# An antibody against a glutamine loop and its neighbours

A glutamine sits on a loop of the DUF4258 domain-containing protein from Micrococcales, offering both its backbone and its side chain to a partner. That protein was the target here, and the starting binder was an antibody Fv that met the glutamine with both VH and VL.

Target sequence: MPIEWTTSAGKHKVPREDVLYAIANATGSEELQGHPGETTTVYVGHPHGQTDRYIEVIVAVRPPATLTIFHAMPLTDLYRHLI

Starting Fv: VH: QVQLQESGPGLVKPSETLSLTCTVSGGSISTGGYLWGWIRQPPGKGLEWIGSIYYSGYPYYNPSLKSRVTISVDTSKNQFSLKMNSMTAADTAVYYCARLQVVFGNYGGGQSSVYFDYWGQGTLVTVSS VL: QSALTQPPSVSGAPGQRVAISCTGSSANIGAGYAVHWYQQLPRTAPKLLIYGNDIRASGVPDRFSGSQSGTSASLVITGLQPEDEADYFCQSNEGGGTITVFGTGTKVTVL

This is the structural model for those sequences.
């Protein structure tokens, strides 16, 4: 599945490899309200091994083949329940 | 179809604690991705958000009310509750419970936002001697 | 606590267009938090009308539309109907989405 990155995904300077690691190793996730025809999910996880830091990443999936990452930053209080 | 219903006393004495319960039907409070909130409206006036909670028990409070408000969930009863200490006449209002959704994306300008998609019918709480 | 500013009242004849402004600040609408709109008919609970600036809730007629620009938002009602007589509230967020702020409310009167 091809991965697309919006400009907003880079706004907080989280390296792309850290974003992908947090998605793959998420401690929690939840579905959000998104655009019609997409499934939008927030993931919370560590940016890499051997750290106690968390990041939040928001992803939209448009079937059949598009995954878009449009938000990644240090964890905020709104998603702290997903640790 | 999710439905919410407030219950509790309609009359509270000054300095005492208000206790309200919201019963959720037509869906489970344990479904992830929603918050459950309390809003009030003094008669003839506007809406004031009191606080919200995830079913996990993680709460958020209006900073102006935080010192005297507690919101809690009871997932086994499909309910969430409001306690507000030290009630005064200024706290007389219709109290609503509601379900909140989180939205993010280009529509939200790149920030997480919440909105209230289902509301209870409201219950009037009068603070009087 | 900050509130979003709305005109206290607007009015129009049946079939006309009315617009309701919602003015925020750099801490809420101007920081990129979406604006949502609620209709409150007399003696009833508020009902979601618009979310995410411009998305109509299910069952809401297309004569209701929303928009956002800068630190402000607008709800427009075209083809005004007698049943549109109600109070209308905008709502947004601050603090990473953890704080909710409502508008001051606008009474729409159908002449």
């Amino acid at each position: 599945m091809p991965i697309e990155w919006t400009t907003s995904a880079g706004k907080h300077k989280v390296p792309r490899e850290d974003v992908l690691y947090a998605i793959a190793n998420a401690t929690g996730s939840e579905e959000l309200q998104g655009h019609p025809g997409e499934t939008t999910t927030v993931y919370v996880g560590h940016p890499h091994g051997q750290t106690d830091r968390y990041i939040e990443v928001i992803v939209a999936v448009r079937p059949p083949a598009t995954l878009t990452i449009f938000h990644a930053m240090p964890l905020t209080d709104l998603y702290r329940h997903l640790i | 179809q999710v439905q919410l219903q407030e219950s509790g006393p309609g009359l509270v004495k000054p300095s005492e604690t208000l206790s309200l319960t919201c019963t959720v039907s037509g869906g489970s409070i344990s479904t992830g991705g929603y918050l459950w909130g309390w809003i009030r409206q003094p008669p003839g006036k506007g809406l004031e958000w009191i606080g919200s909670i995830y079913y996990s028990g993680y709460p958020y409070y209006n900073p102006s009310l935080k010192s005297r408000v507690t919101i809690s969930v009871d997932t086994s009863k499909n309910q969430f509750s409001l306690k507000m200490n030290s009630m005064t006449a200024a706290d007389t209002a219709v109290y609503y419970c509601a379900r909140l959704q989180v939205v993010f994306g280009n529509y939200g300008g790149g920030q997480s936002s919440v909105y209230f998609d289902y509301w209870g019918q409201g219950t009037l709480v009068t603070v009087s001697s | 606590q900050s509130a979003l500013t709305q005109p206290p009242s607007v009015s129009g004849a049946p079939g006309q267009r009315v617009a309701i402004s919602c003015t925020g600040s750099s801490a809420n609408i101007g920081a990129g938090y979406a604006v949502h709109w609620y209709q409150q008919l007399p003696r009833t609970a508020p009902k979601l009308l618009i979310y995410g600036n411009d998305i109509r809730a299910s069952g809401v007629p297309d004569r209701f539309s929303g928009s956002q620009s800068g630190t402000s938002a607008s709800l427009v009602i075209t083809g005004l109907q007698p049943e549109d007589e109600a109070d209308y509230f905008c709502q947004s967020n601050e603090g990473g989405g953890t704080i909710t702020v409502f508008g001051t409310g606008t009474k729409v009167t159908v002449l």

Every structure and binding outcome below came from computation, with no experimental measurement behind it. Residues are numbered sequentially along each chain, not by an antibody scheme. Each mutant was built on, and compared with, the best design so far, called the template.

In the starting model, the glutamine, target Gln33, made a backbone hydrogen bond with VH Val102 and lay against VH Val103, VH Tyr115 and VL Tyr51. VH Phe104, in CDR-H3, rested on the target's strands, while CDR-H2 and CDR-L3 covered the target's stretch from Asp77 to His81.

## Around target Leu78 and the strands

The first mutant combined VH Y54F with VL G97D, and its complex was predicted to be far looser than the template's. VH Tyr54 had leaned on target His81 and hydrogen-bonded to the backbone of target Leu78, a residue that VL Gly97 just grazed. Phenylalanine lacks the hydroxyl for that bond, and aspartate would bring a charge near a greasy side chain. Either could have hurt, but the mutant could not be placed reliably on the target.

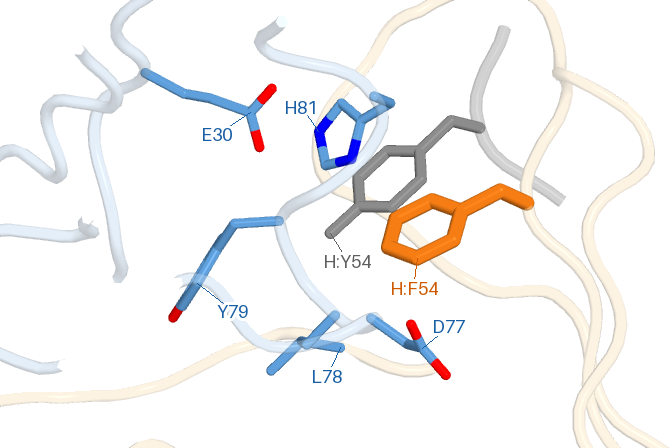
VH Y54F, with the old side chain in gray, the new in orange, and target residues including Leu78 and His81 in blue. Each close-up shows one of several predicted models, with close polar atoms joined by dashes; a bond that most other predictions lack is treated as absent in the text.

With VH F104M, G110I and S112K together, modelled binding was far weaker than in the template. In CDR-H3, Phe104 had covered target Ile58, Phe70 and His71, Ser112 had hydrogen-bonded to target Tyr79, and Gly110 had made no lasting contact. No trustworthy arrangement of the complex emerged, so the lost ring, the replaced glycine and the long, charged lysine all remained suspects.

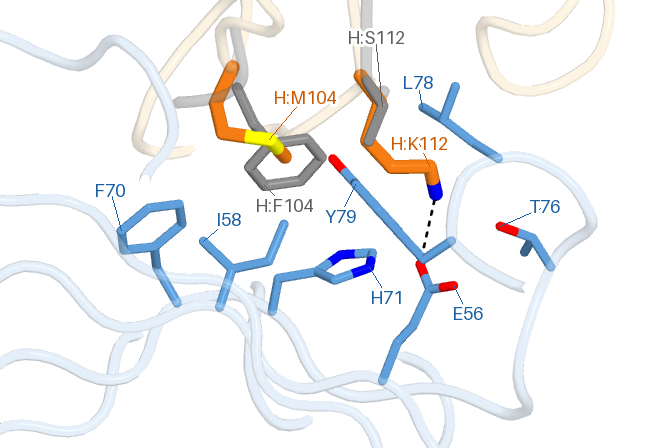
VH F104M and S112K, with target residues including Ile58, Phe70, His71 and Tyr79.

## The VL contacts and CDR-H3

The predicted affinity of the VL Y51H and G96N mutant came out behind the template's. The framework residue VL Tyr51 had lain against target Gln33, which the smaller histidine hardly reached. VL Asn96 in CDR-L3 picked up a contact with target Thr76, and VH Gln101 settled against Gln33, but these additions apparently did not compensate.

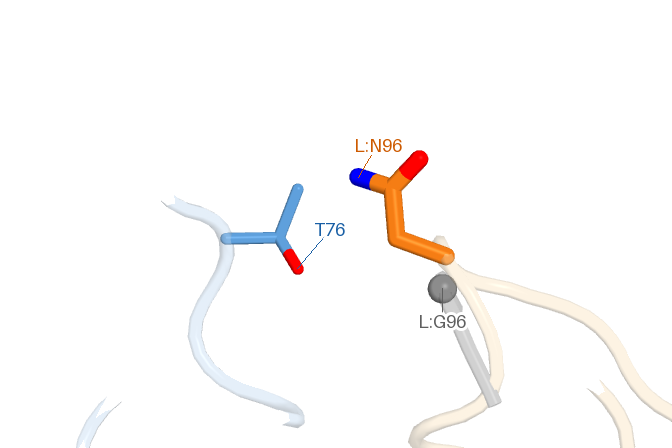
VL G96N beside target Thr76.

VH G110I alone gave a complex expected to be looser than the template's. The glycine had no steady partner, and isoleucine only brushed target Lys11, so the contacts did not explain the loss. Glycine allows backbone shapes that a branched residue resists, and CDR-H3 may have relied on that freedom.

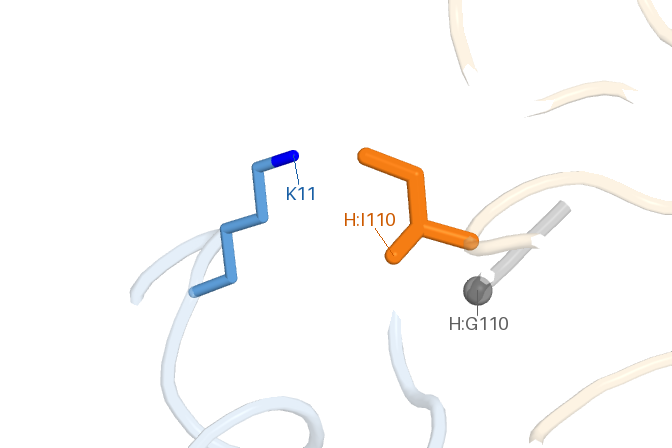
VH G110I near target Lys11.

In the VH F104L mutant, computed binding was weaker than in the template. Leucine kept the contacts with target Ile58 and Phe70 but lost the one with His71. Being hydrophobic was seemingly not enough: a broad, flat ring probably covered this patch of the strands better.

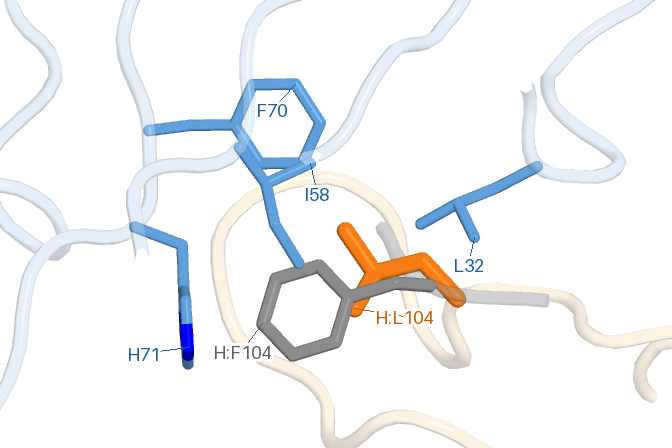
VH F104L with target Leu32, Ile58, Phe70 and His71.

Set against the template, VL Y51F fell behind in predicted affinity. Only a hydroxyl was removed, yet the ring now scarcely met target Gln33. Histidine had lost the same contact, suggesting that tyrosine's full length or polar tip helped it sit against the glutamine.

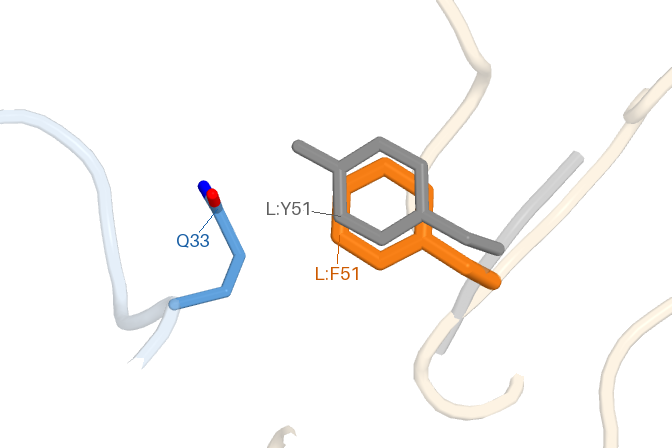
VL Y51F beside target Gln33.

The complex bearing VL T98H was modelled as looser than the template's. Threonine in CDR-L3 had nestled against both target Asp77 and Leu78, whereas histidine kept only Asp77. The compact, branched side chain probably fitted better beside the leucine. The starting design remained the template.

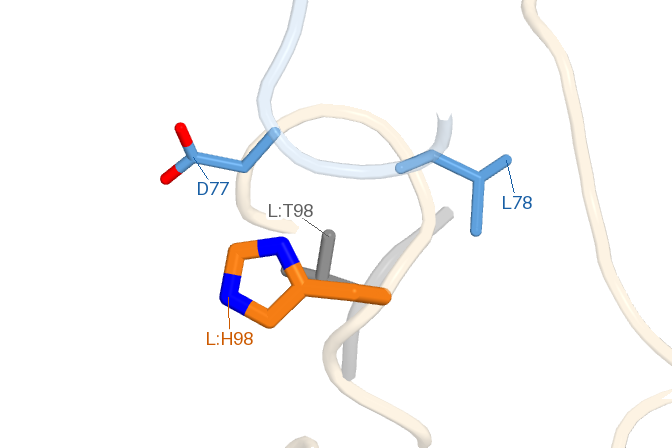
VL T98H with target Asp77 and Leu78.

## CDR-H2 and the CDR3 loops

The next mutant carried VH S56K, VH Y58F and VL G96Y, and its predicted binding was far stronger than the template's. VH Phe58 kept the tyrosine's contact with target Arg80 and added His81. VL Tyr96 spread over target Met73 and Thr76, where glycine had merely skimmed Leu78. VH Lys56 made no stable contact, giving up serine's faint touch on target His81.

Wider aromatic packing was a plausible cause, though no mutation was tested alone. All three were carried into the new template.

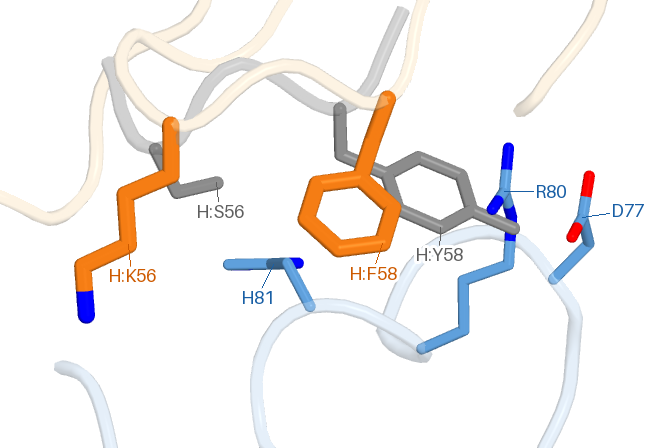
VH Y58F and S56K with target Asp77, Arg80 and His81.

With VH Y60F and Y107R, computed affinity came out ahead of that template's. In CDR-H2, Phe60 stayed against target Asp77 and Leu78 but gave up the hydrogen bonds to their backbone. In CDR-H3, the template's Tyr107 had contacted target His35, Glu38 and Phe70, with a hydrogen bond to Glu38. Arginine formed a salt bridge with that glutamate, keeping the Phe70 contact and a backbone hydrogen bond to target Ser8.

The charge pairing may have helped, as may sparing a hydroxyl the cost of leaving water, but the two effects could not be separated. Both mutations joined the template.

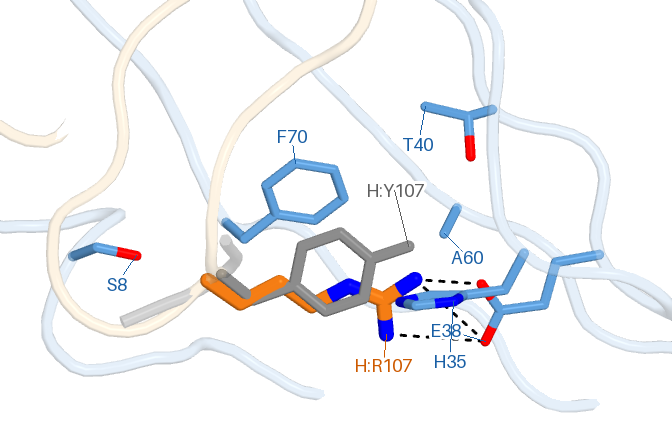
VH Y107R with target residues including Ser8, His35, Glu38 and Phe70.

## CDR-H3 along the Gln33 loop

Combining VH V102M, VH R107A and VL G97V produced a complex predicted to be far looser than the template's. VH Val102 had sat against target Leu32 and Tyr79 while pairing its backbone with Gln33, a spot that might not accommodate a longer methionine. Alanine could not keep the salt bridge to target Glu38, and VL Val97 added bulk near target Leu78. Without a dependable model of the complex, these explanations stayed tentative.

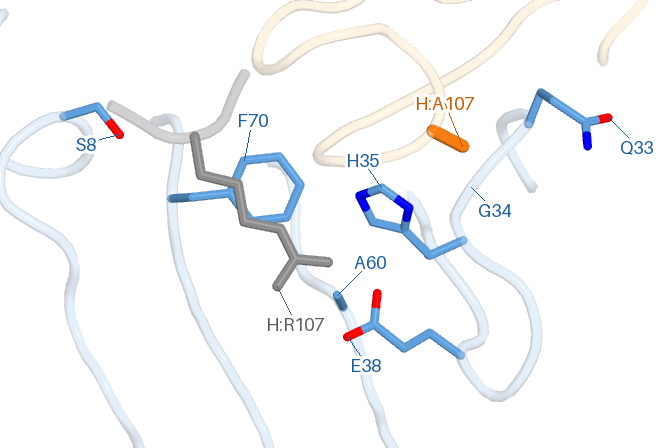
VH R107A, laid onto the earlier design's pose, with target residues including Ser8, Glu38 and Phe70.

In the VH G109S mutant, modelled binding was about as strong as in the template. Serine, like glycine, only grazed target Ser8 and Lys11, as suits a position at the rim. VH Arg107 gained a contact with target His35 to no evident effect, and the mutation was not kept.

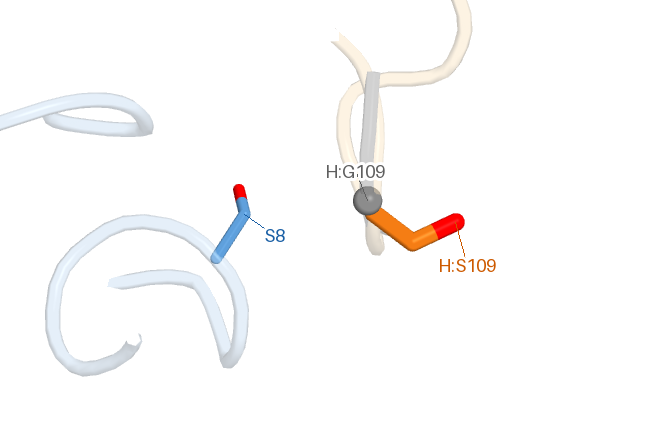
VH G109S near target Ser8.

The predicted affinity of VH Q101G came out roughly even with the template's. The glutamine's slight contact with target Gln33 disappeared, as did the packing of VL Tyr51 against the same residue. Neither seemed essential in this setting, and the template stayed unchanged.

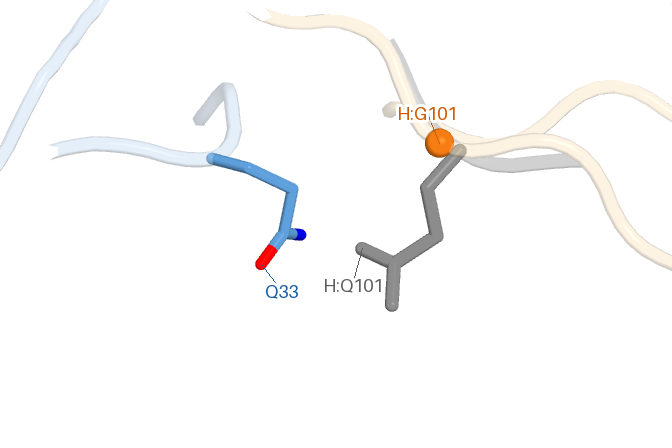
VH Q101G beside target Gln33.

The Fv bearing VH V103F was expected to form a tighter complex than the template. Valine had touched target Gln33, and phenylalanine extended across Gly34 as well. Its neighbours adjusted: VH Gln101 hydrogen-bonded to Gln33, VH Phe104 paired its backbone with that of Gln33, and VL Ile55 met target His35.

Meanwhile, VH Arg107 lost its backbone bond to target Ser8, and VL Tyr51 came away from Gln33. On balance, the larger ring appeared to seat CDR-H3 more closely along the target loop. This mutant became the template.

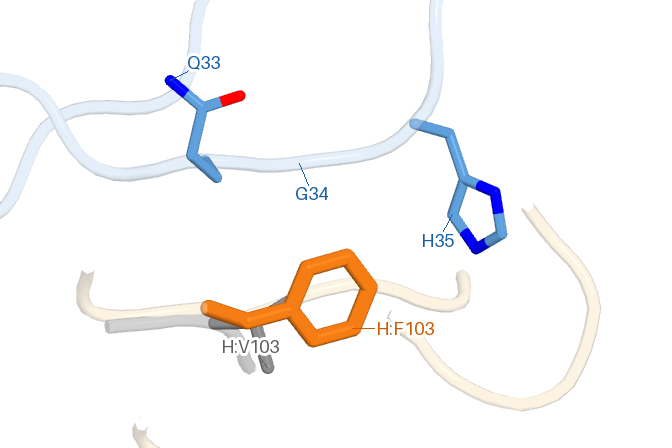
VH V103F with target Gln33, Gly34 and His35.

## The edges of the site

With VH Y54R, VH R107Y and VL Y96G, computed binding was about as strong as in the template. VH Arg54 preserved tyrosine's bond to the target Leu78 backbone and its packing against His81, adding a hydrogen bond to His81 and a salt bridge to target Glu30. VH Arg107 had no steady contact in this template, whereas the restored tyrosine reached target Ser8, Glu38 and Phe70. VH Gly105 also gained a backbone hydrogen bond to target His35.

VL Gly96, however, surrendered the packing against target Met73 and Thr76. Gains and losses may have cancelled, and none of these mutations was adopted.

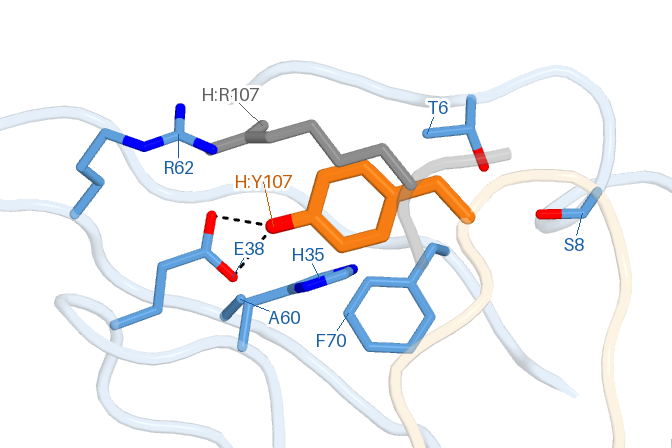
VH R107Y with target residues including Ser8, His35, Glu38 and Phe70.

The VH G105T and VL I55M mutant came out about level with the template in predicted affinity. VH Thr105 brushed target His35 just as glycine had, and VL Met55 in CDR-L2 matched isoleucine's contacts with target His35 and Pro36. At target Gln33, VL Tyr51 regained its packing while VH Gln101 lost its hydrogen bond. The template was retained.

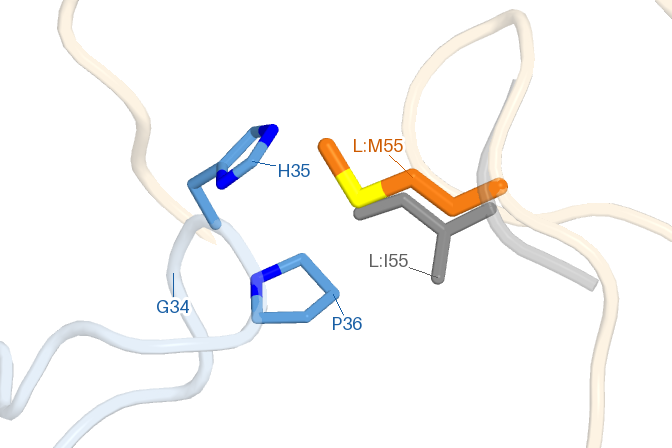
VL I55M with target Gly34, His35 and Pro36.

## The whole interface

The best design overall was the one made by adding VH V103F. It also carried VH S56K, Y58F, Y60F and Y107R, plus VL G96Y. Its interface was modelled with confidence, and it was predicted to bind far better than the starting Fv.

Final Fv: VH: QVQLQESGPGLVKPSETLSLTCTVSGGSISTGGYLWGWIRQPPGKGLEWIGSIYYKGFPFYNPSLKSRVTISVDTSKNQFSLKMNSMTAADTAVYYCARLQVFFGNRGGGQSSVYFDYWGQGTLVTVSS VL: QSALTQPPSVSGAPGQRVAISCTGSSANIGAGYAVHWYQQLPRTAPKLLIYGNDIRASGVPDRFSGSQSGTSASLVITGLQPEDEADYFCQSNEGYGTITVFGTGTKVTVL

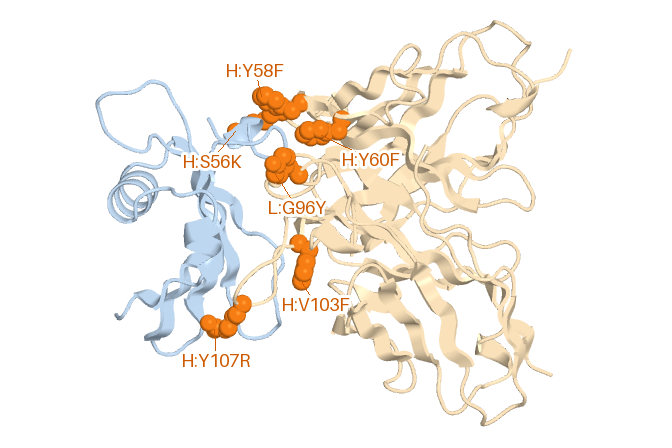
The final complex, with the target in pale blue, the binder in pale orange and side chains that differ from the start as orange spheres.

The predictions favored a CDR-H3 that paired its backbone with target Gln33 through VH positions 102 and 104. Phenylalanine was preferred to valine at VH 103, along the loop, and to leucine at VH 104, over the strands. The best design also kept a compact valine at VH 102 and a hydrogen-bonding serine at VH 112, both against target Tyr79, though neither was tested alone.

From target Met73 to His81, the models favored broad aromatic cover, with phenylalanines at VH 58 and 60 and tyrosine at VL 96, all introduced in combinations, and a small threonine at VL 98. VH 54 appeared to suit a hydrogen-bond donor able to reach the target Leu78 backbone, either tyrosine or arginine. The same two residues were accommodated at VH 107, whose salt bridge did not persist.

The predictions argued against isoleucine in place of VH Gly110, histidine at VL 98 and, at least in the starting design, trimming VL Tyr51. Replacing VL Gly97 also looked risky, although it was only tried alongside other mutations. Modest swaps at VH 105, VH 109 and VL 55 left predicted binding about where it was.